# Tuning a nanobody against an SH3b domain-containing protein

The target is an SH3b domain-containing protein: MNWKNTTRQTLGTTVLCLAALAATAASAATQQMVSVKGSTLNMRSGPGTHTEVLWELKRGYPLKVLARKGRWLQVIDFEKDRGWVARSLTGSTPHHVVKSRVANMRSGPGTQHRIVGKVEYGEVLRTREKRADWVRVERDSGKIGWIAKRLLWGW

The starting nanobody is: QVQLVESGGGSVQAGGSLRLSCAASGVLSSFAAVGWFRQAPGKQREFVAAIRSAGGSTYYADSVKGRFTITRDNAKNTMYLQMDSLKPEDTAVYYCNALKYKKNSGSEDYWGQGTQVTVSS

Folding the sequences together gives this model.
């Protein structure tokens, strides 16, 4: 009997929460994104270190802030997983995550530009520049290139 | 740089008891779960017991249910395995284990160096 599969199944349950949301000050111009500031950050089931650790998030991982309770942020990621993270371990450095299975990384902003690499689902990229439908990103290796914005999630 | 250090192993007569300890260099509550595995000579490492980081849900191998109890002391950053009614077949090296679920990267196990438990008949 594999106890790790049982534990993972318990943590992998998605809770659908359908709520009527009134448009507020967070709806348009000031929607906040944060990224993991250090090497890792735990996403938890509630505010506080006494709550269940759901996921370990890697450096730069982008998150959208839904709410704040003291030193904790309620966040959602590109897979629509919700949780709580320690606010002090987040930062404002823009990042994107690849949300497509594979994305071409190009030498310039446009499909006419040479492909210089490929990135895969879940790779986290530092945002360097945004132009219309293209984002200039940097990999952990230091390689820089352009990816179509529709294949990315973040800011 | 997670480090796990086991202690409390030794020799005991069948029917006796031992308590194993696992001290973590990191925060024990930052793992999804922590637990124990064992490896007898000539056999593969097998699961013994685990406890989740919050809520305290415990899991046991069938061979140890009712005899072994896993607990956690977050204040001491230490996990324990109380082993009662020991049998010669419990003789093994016991390893502390800690588990993290990494987003978009699967899971990662961390292991201690092991502590010997010997149960003589």
């Amino acid at each position: 009997m594999n106890w790790k599969n049982t534990t993972r199944q318990t943590l992998g349950t998605t809770v659908l929460c359908l709520a009527a949301l009134a448009a507020t000050a967070a709806s348009a111009a000031t929607q906040q994104m944060v990224s993991v500031k250090g090497s890792t950050l735990n996403m938890r089931s509630g505010p506080g270190t006494h709550t269940e650790v759901l996921w370990e998030l890697k450096r730069g991982y982008p998150l959208k802030v839904l709410a704040r309770k003291g030193r904790w942020l309620q966040v959602i990621d590109f897979e629509k997983d919700r949780g709580w993270v320690a606010r002090s371990l987040t930062g404002s450095t823009p990042h994107h995550v690849v949300k497509s299975r594979v994305a071409n990384m190009r030498s310039g902003p446009g499909t006419q530009h040479r492909i210089v690499g490929k990135v895969e689902y879940g790779e986290v990229l530092r945002t360097r520049e945004k132009r219309a439908d293209w984002v200039r990103v940097e990999r952990d290796s230091g390689k820089i290139g352009w990816i179509a914005k529709r294949l990315l999630w973040g800011w | 740089q997670v480090q796990l250090v086991e202690s409390g192993g030794g020799s005991v007569q069948a029917g006796g008891s031992l308590r194993l300890s696992c001290a973590a260099s990191g925060v024990l509550s930052s793992f999804a779960a922590v637990g124990w595995f064992r490896q007898a000579p000539g056999k593969q490492r097998e699961f013994v017991a685990a406890i989740r980081s919050a809520g305290g849900s415990t899991y046991y191998a069938d061979s140890v249910k009712g005899r072994f109890t896993i607990t956690r002391d977050n204040a001491k950053n230490t996990m324990y395995l109380q082993m009662d009614s020991l049998k010669p077949e419990d003789t093994a090296v016991y390893y502390c284990n800690a588990l993290k679920y990494k987003k978009n990267s699967g899971s990662e196990d961390y292991w201690g160096q092991g502590t010997q438990v010997t149960v003589s008949s």

Structures and binding outcomes alike are in silico predictions, not measurements.

## Trial 1: Phe31→Tyr/Ala54→Leu/Ser105→Arg

In the binder's CDR2 loop, Ala54 rests against target Thr51 and Glu52. Phe31 (CDR1) grazes target Val53, and Ser105 (CDR3) brushes target Lys58. Compared with the starting design, this variant's predicted binding is judged worse.

No reliable pose emerges, though leucine may crowd a spot that suits alanine. The starting design remains the current lead, since only changes that improve the prediction carry forward.

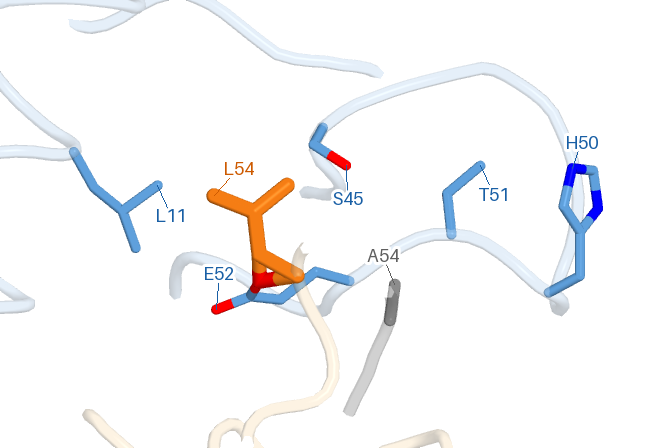
Ala54→Leu near target Thr51 and Glu52, with the old side chain gray, the new one orange and target residues blue. Throughout, dashed lines are the polar contacts of just the one model drawn; the text goes by what most predictions agree on, which may be fewer bonds.

## Trial 2: Ser29→Thr/Ser53→Gly/Tyr101→Phe

Binder Tyr101, in CDR3, lies against target Thr7, Arg8, Leu11 and Trp55 and hydrogen-bonds to the backbone of target Lys4 and Arg8. Both serines are peripheral. With these changes, predicted binding stays put.

Phenylalanine loses those hydrogen bonds but keeps the packing and a backbone pairing with target Glu56, suggesting the hydroxyl is dispensable here. The current lead stands.

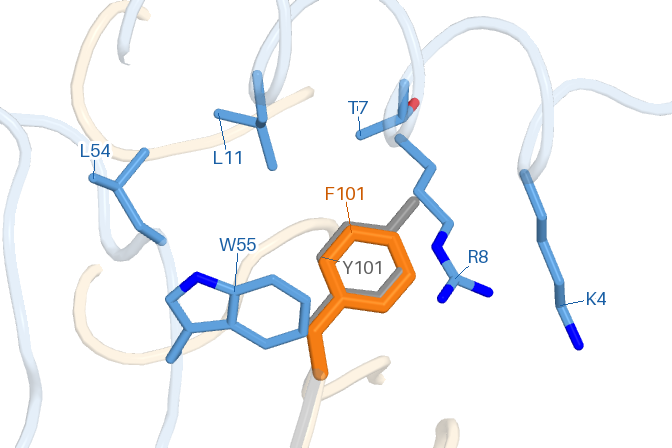
Tyr101→Phe among target Lys4, Arg8, Leu11 and Trp55.

## Trial 3: Phe31→His/Lys100→Thr/Tyr101→Gly

Binder Lys100 forms a salt bridge with target Glu56, Tyr101 leans on target Trp55, and Phe31 makes only glancing contact. When modeled, the three changes appear to impair binding severely.

The variant cannot be placed with confidence. Removing both a charge pair and an aromatic ring plausibly leaves CDR3 with little grip.

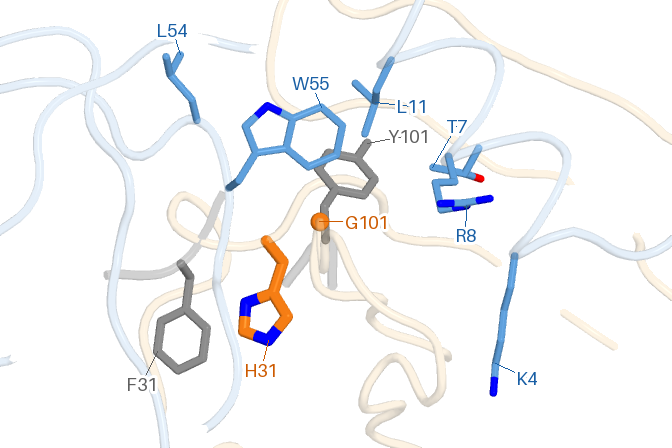
Tyr101→Gly and Phe31→His, with target Arg8, Leu11 and Trp55.

## Trial 4: Gly56→Ser/Lys102→Tyr/Asn104→Gly

In CDR3, Lys102 touches target Glu56, and Asn104 hydrogen-bonds to target Tyr61 and Glu79. Binder Gly56 has no consistent partner. For this variant, predicted affinity declines sharply.

Its pose is uncertain, but glycine cannot make asparagine's side-chain bonds and may loosen the loop.

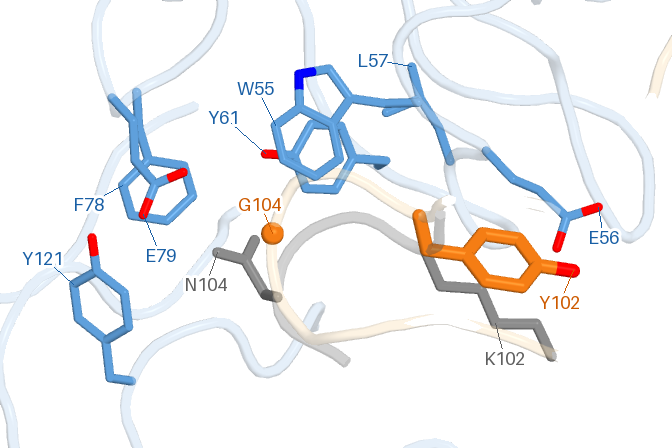
Asn104→Gly and Lys102→Tyr, overlaid on the earlier pose near target Glu56, Tyr61 and Glu79.

## Trial 5: Ser30→Tyr/Phe31→Val/Tyr101→Thr

Ser30 and Phe31 in CDR1 skim target Val53, while binder Tyr101 nestles against target Arg8, Leu11 and Trp55. Once the changes are introduced, the modeled interaction weakens greatly.

No dependable contacts can be read. Threonine may be too short to replace the ring, though the CDR1 changes could also contribute.

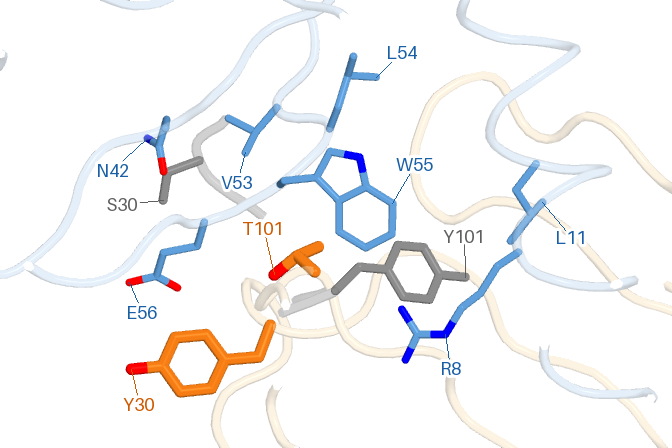
Tyr101→Thr and Ser30→Tyr, with target Arg8, Asn42, Val53 and Trp55.

## Trial 6: Ala32→Gly/Lys102→Ala/Asp109→Glu

Binder Asp109, in CDR3, pairs with target Lys4. Lys102 meets target Glu56, and Ala32 sits at the interface's edge. Against the current lead, predicted binding is judged far worse.

The pose is unresolved. Glutamate preserves the charge but alters its reach, while the other changes trim side chains that may support the loops.

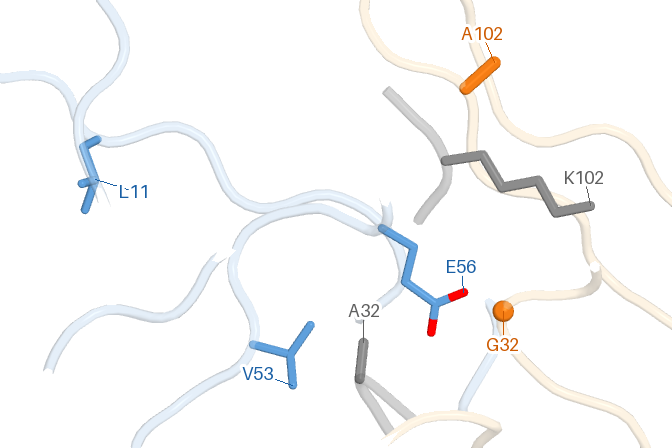
Lys102→Ala and Ala32→Gly, with target Leu11, Val53 and Glu56.

## Trial 7: Lys100→Leu/Lys102→Ala/Asn104→Arg

Both binder lysines contact target Glu56, and Asn104 bonds to target Tyr61 and Glu79. Here, computed binding goes down steeply.

No convincing pose is found. Stripping two positive charges from beside an acidic residue is a plausible cost, and arginine may fit poorly at 104.

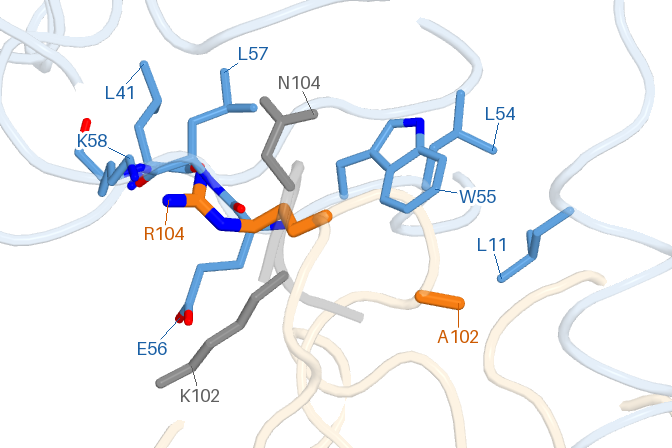
Asn104→Arg and Lys102→Ala, overlaid on the earlier pose near target Trp55, Glu56 and Lys58.

## Trial 8: Ser29→Trp/Ala32→Ile/Gly55→Ser

These small binder residues sit at the rim, Ser29 and Ala32 brushing target Val53 and Gly55 grazing target Glu52. In the model, enlarging all three appears to impair binding badly.

Without a settled pose the cause is unclear, but light contact need not mean spare room.

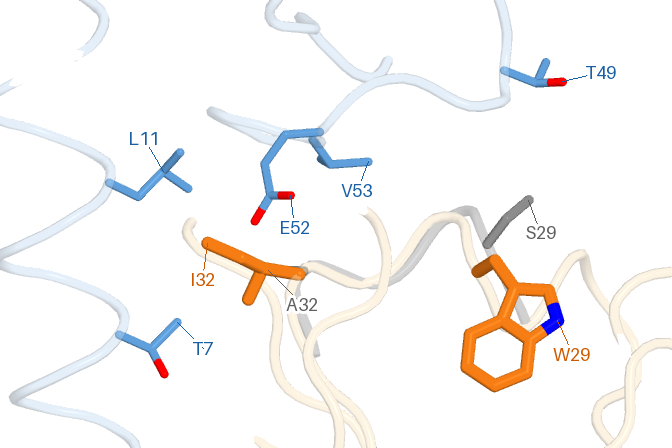
Ala32→Ile and Ser29→Trp, with target Thr49, Glu52 and Val53.

## Trial 9: Arg52→Leu/Tyr101→Lys/Lys103→Phe

Binder Lys103, in CDR3, forms salt bridges with target Asp77, Glu79 and Asp81. Arg52, in CDR2, pairs with target Glu52, and Tyr101 lies against target Trp55. For this variant, expected affinity falls a long way.

Its placement is unreliable. Neither phenylalanine nor leucine can balance those acids, which probably compounds the loss of the tyrosine ring.

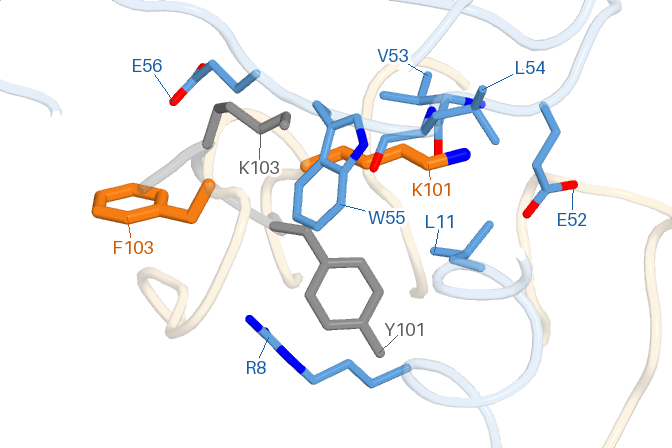
Lys103→Phe and Tyr101→Lys, overlaid on the earlier pose near target Arg8, Trp55 and Glu56.

## Trial 10: Ser29→Val/Ala32→Met/Ser53→Lys

All three original binder residues lightly touch target Val53. Once the larger side chains are introduced, the predicted interaction weakens markedly.

The model offers no trustworthy geometry. As in trial 8, crowding around CDR1 and CDR2 is a reasonable guess.

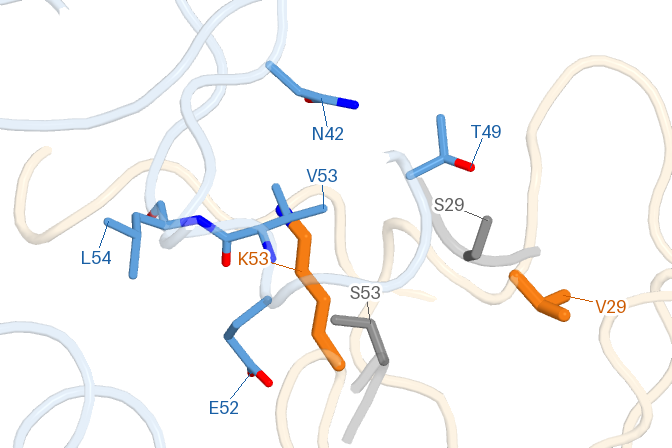
Ser53→Lys and Ser29→Val, overlaid on the earlier pose near target Thr49, Glu52 and Val53.

## Trial 11: Arg52→Ala/Ser53→His/Tyr59→Arg

Besides its salt bridge, binder Arg52 rests on target Thr7, Thr10 and Leu11. Its CDR2 neighbors Ser53 and Tyr59 make only faint contact. Set against the current lead, predicted binding is much worse.

The pose is indeterminate, but alanine offers neither arginine's charge nor its reach, a likely part of the cost.

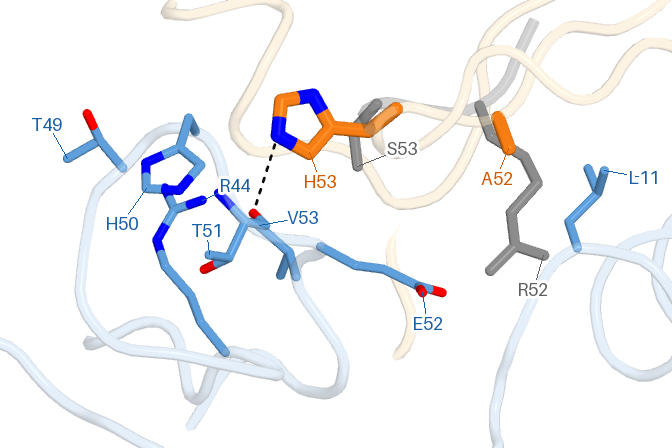
Ser53→His and Arg52→Ala, with target Leu11, Glu52 and Val53.

## Trial 12: Arg52→Ile/Asn97→Gln/Asn104→Ser

Binder Arg52 pairs with target Glu52, Asn97 skims target Trp3 and Lys4, and Asn104 bonds to target Tyr61 and Glu79. With this set, modeled binding drops heavily.

Lost polar contacts could be responsible, though there is no firm pose to check. The current lead is still the starting design.

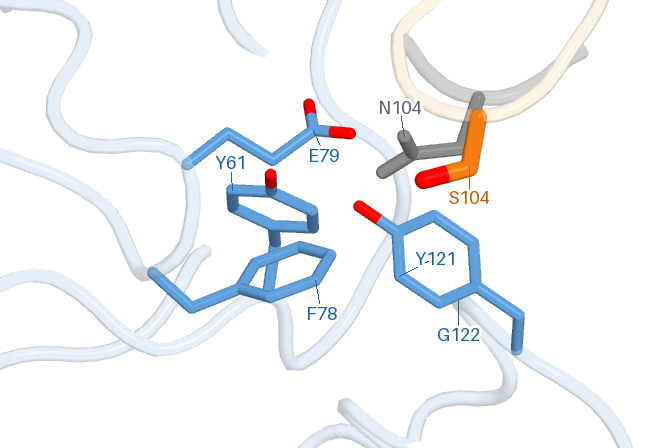
Asn104→Ser beside target Tyr61, Phe78 and Glu79.

## Trial 13: Asn104→Leu/Ser105→Glu/Asp109→Tyr

Alongside its hydrogen bonds, binder Asn104 touches target Phe78 and Gly122. Ser105 just reaches target Lys58, and Asp109 pairs with target Lys4. When modeled, these CDR3 changes appear to enhance binding.

Leu104 settles against target Tyr61, Phe78, Tyr121 and Gly122, while Glu105 forms a salt bridge with target Lys58. Tyr109 finds no stable partner, and binder Lys103 loses its packing against target Asp81. A hydrophobic side chain in an aromatic patch, plus a new charge pair, probably outweighs the lost bonds, though no change is tested alone. All three enter the current lead.

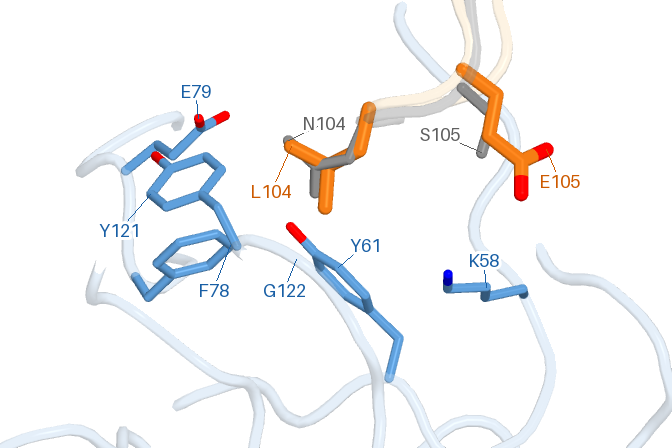
Asn104→Leu and Ser105→Glu, with target Lys58, Tyr61, Phe78 and Tyr121.

## Trial 14: Tyr101→Leu/Leu104→Asn/Glu105→Arg

In the current lead, Tyr101 contacts target Trp55 and Glu56, Leu104 covers the aromatic patch, and Glu105 pairs with target Lys58. For this variant, predicted affinity declines.

Leu101 keeps tyrosine's contacts, and Asn104 recovers its hydrogen bonds. Arg105 still touches target Lys58, but now like charges meet. That reversal and reduced hydrophobic packing at 104 are the likeliest costs. The changes are dropped.

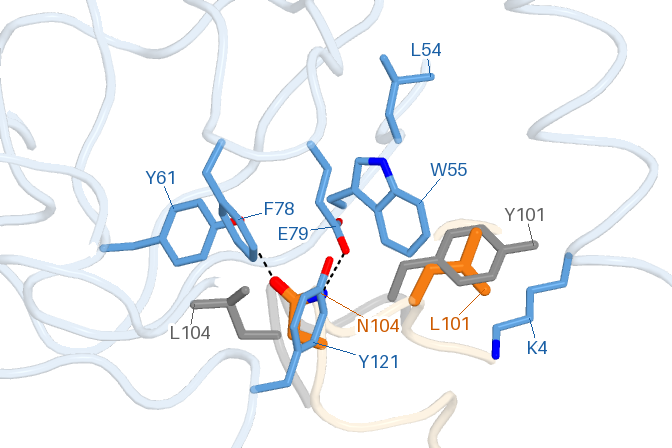
Leu104→Asn and Tyr101→Leu near target Trp55, Tyr61 and Phe78, with the old binder overlaid on the new pose.

## Trial 15: Ser29→Ala/Arg52→Ile/Leu104→Ile

Binder Ser29 now hydrogen-bonds through its backbone to target Arg44. Arg52 pairs with target Glu52, and Leu104 reaches target Tyr121. Once the changes are made, the computed interaction weakens.

The pose shifts. Ala29 and Ile52 lose steady contact, and binder Ser53 loses its bond to target Val53's backbone, although Lys103 regains packing against target Asp81. Ile104 stays on the aromatic patch but misses Tyr121. Every variant lacking Arg52 fares worse, suggesting its salt bridge matters. The current lead is unchanged.

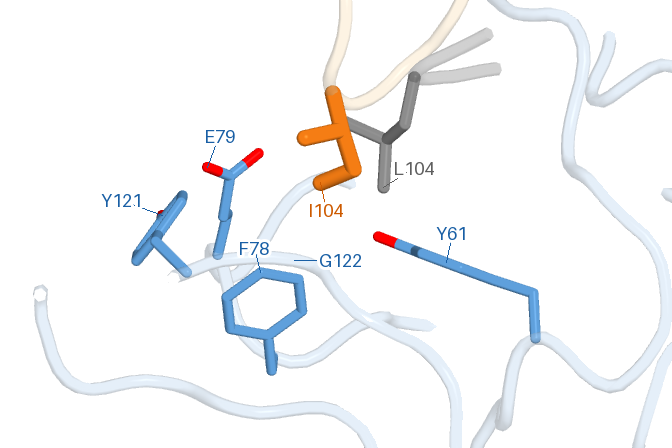
Leu104→Ile beside target Tyr61, Phe78 and Tyr121.

## Trial 16: Phe31→Tyr/Val34→Asn/Tyr59→Asp

Binder Phe31 grazes target Val53, while Val34 (CDR1) and Tyr59 (CDR2) have no lasting target contact. Compared with the current lead, predicted binding is judged better.

Asp59 forms a salt bridge with target Lys4, the former partner of binder Asp109. Tyr31 stays peripheral, and Asn34 has no regular partner. Elsewhere, binder Ser53 gains packing against target Val53, Tyr109 bonds to target Trp3's backbone, and Ala54 leaves target Thr51. The new charge pair is the most direct explanation, but it is not isolated. All three changes carry forward.

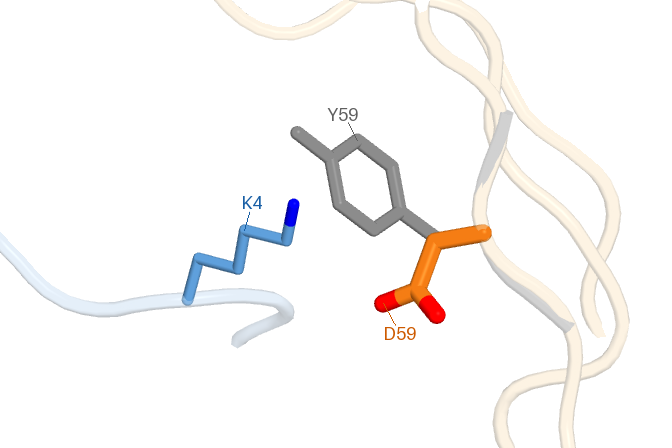
Tyr59→Asp near target Lys4, with the old binder overlaid on the new pose.

## Trial 17: Ala33→Gly/Asp59→Asn/Tyr101→Phe

Binder Ala33, in CDR1, sits against target Trp3. Asp59 pairs with target Lys4, and Tyr101 rests on target Arg8 and Trp55. With these changes, predicted binding goes down sharply.

Gly33 and Asn59 lose their partners, and Phe101 loses target Arg8, although binder Ala54 regains target Thr51. Since phenylalanine is tolerated in trial 2, the missing methyl group and negative charge are the stronger suspects. The current lead stays.

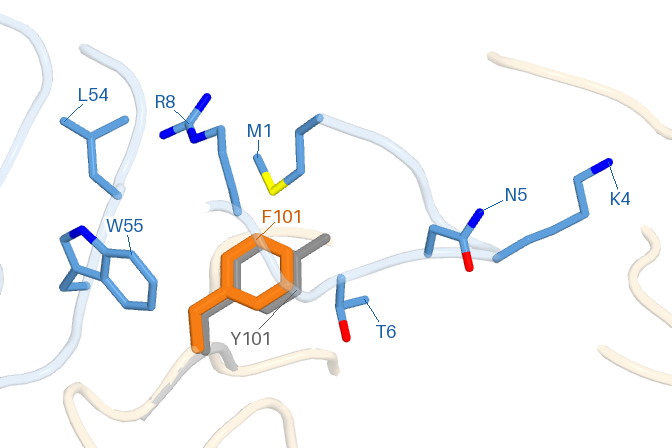
Tyr101→Phe among target Lys4, Arg8 and Trp55.

## Trial 18: Ser29→Trp/Ala32→Asn/Glu105→Asn

Binder Ser29 and Ala32 skim target Val53, and Glu105 pairs with target Lys58. As modeled, this combination appears to impair binding greatly.

Trp29 makes only slight contact, while Asn32 bonds to target Val53's backbone. Binder Lys100 and Lys102 gain contacts with target Asn42 and Glu56, respectively. However, the Lys58 salt bridge disappears, binder Ser53 lets go of target Val53, and Arg52 loses packing against target Glu52. Those losses seem to outweigh the gains, and the changes are not kept.

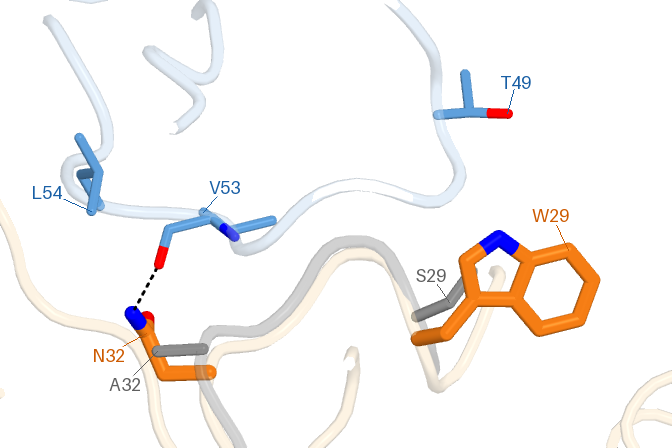
Ser29→Trp and Ala32→Asn, with target Thr49, Val53 and Leu54.

## The design with Phe31→Tyr/Val34→Asn/Tyr59→Asp/Asn104→Leu/Ser105→Glu/Asp109→Tyr

The best design combines the changes from trials 13 and 16. It is predicted to bind far better than the start, with moderate confidence in the modeled interface.

Its sequence is: QVQLVESGGGSVQAGGSLRLSCAASGVLSSYAANGWFRQAPGKQREFVAAIRSAGGSTDYADSVKGRFTITRDNAKNTMYLQMDSLKPEDTAVYYCNALKYKKLEGSEYYWGQGTQVTVSS

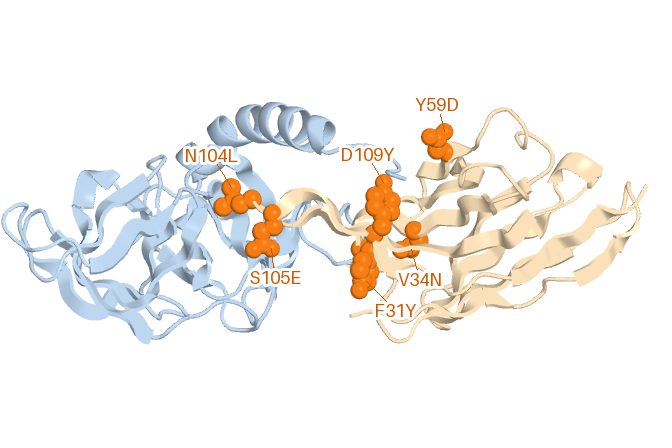
The whole final complex, with the target pale blue, the binder pale orange and side chains that differ from the start as orange spheres.

## What this target wants

The predictions favor a CDR3 that pairs its backbone with target Glu56 and matches the surrounding charges: Lys100 for target Glu56, Lys103 for target Asp77, Glu79 and Asp81, and Glu105 for target Lys58. They also favor an aromatic ring at binder position 101, against target Trp55, and leucine at 104, against target Tyr61 and Phe78.

In CDR2, the preferred pairings are Arg52 with target Glu52 and Asp59 with target Lys4. Target Trp3 sits in a hydrophobic cradle of binder Ala33, Phe37, Phe47, Ala50 and Leu99, with Tyr109 alongside.

The predictions disfavor removing those charge pairs, putting small or charged residues at 101, and adding bulk at binder positions 29, 32, 53 and 54. Because every change comes in a group, each single-position preference remains an inference.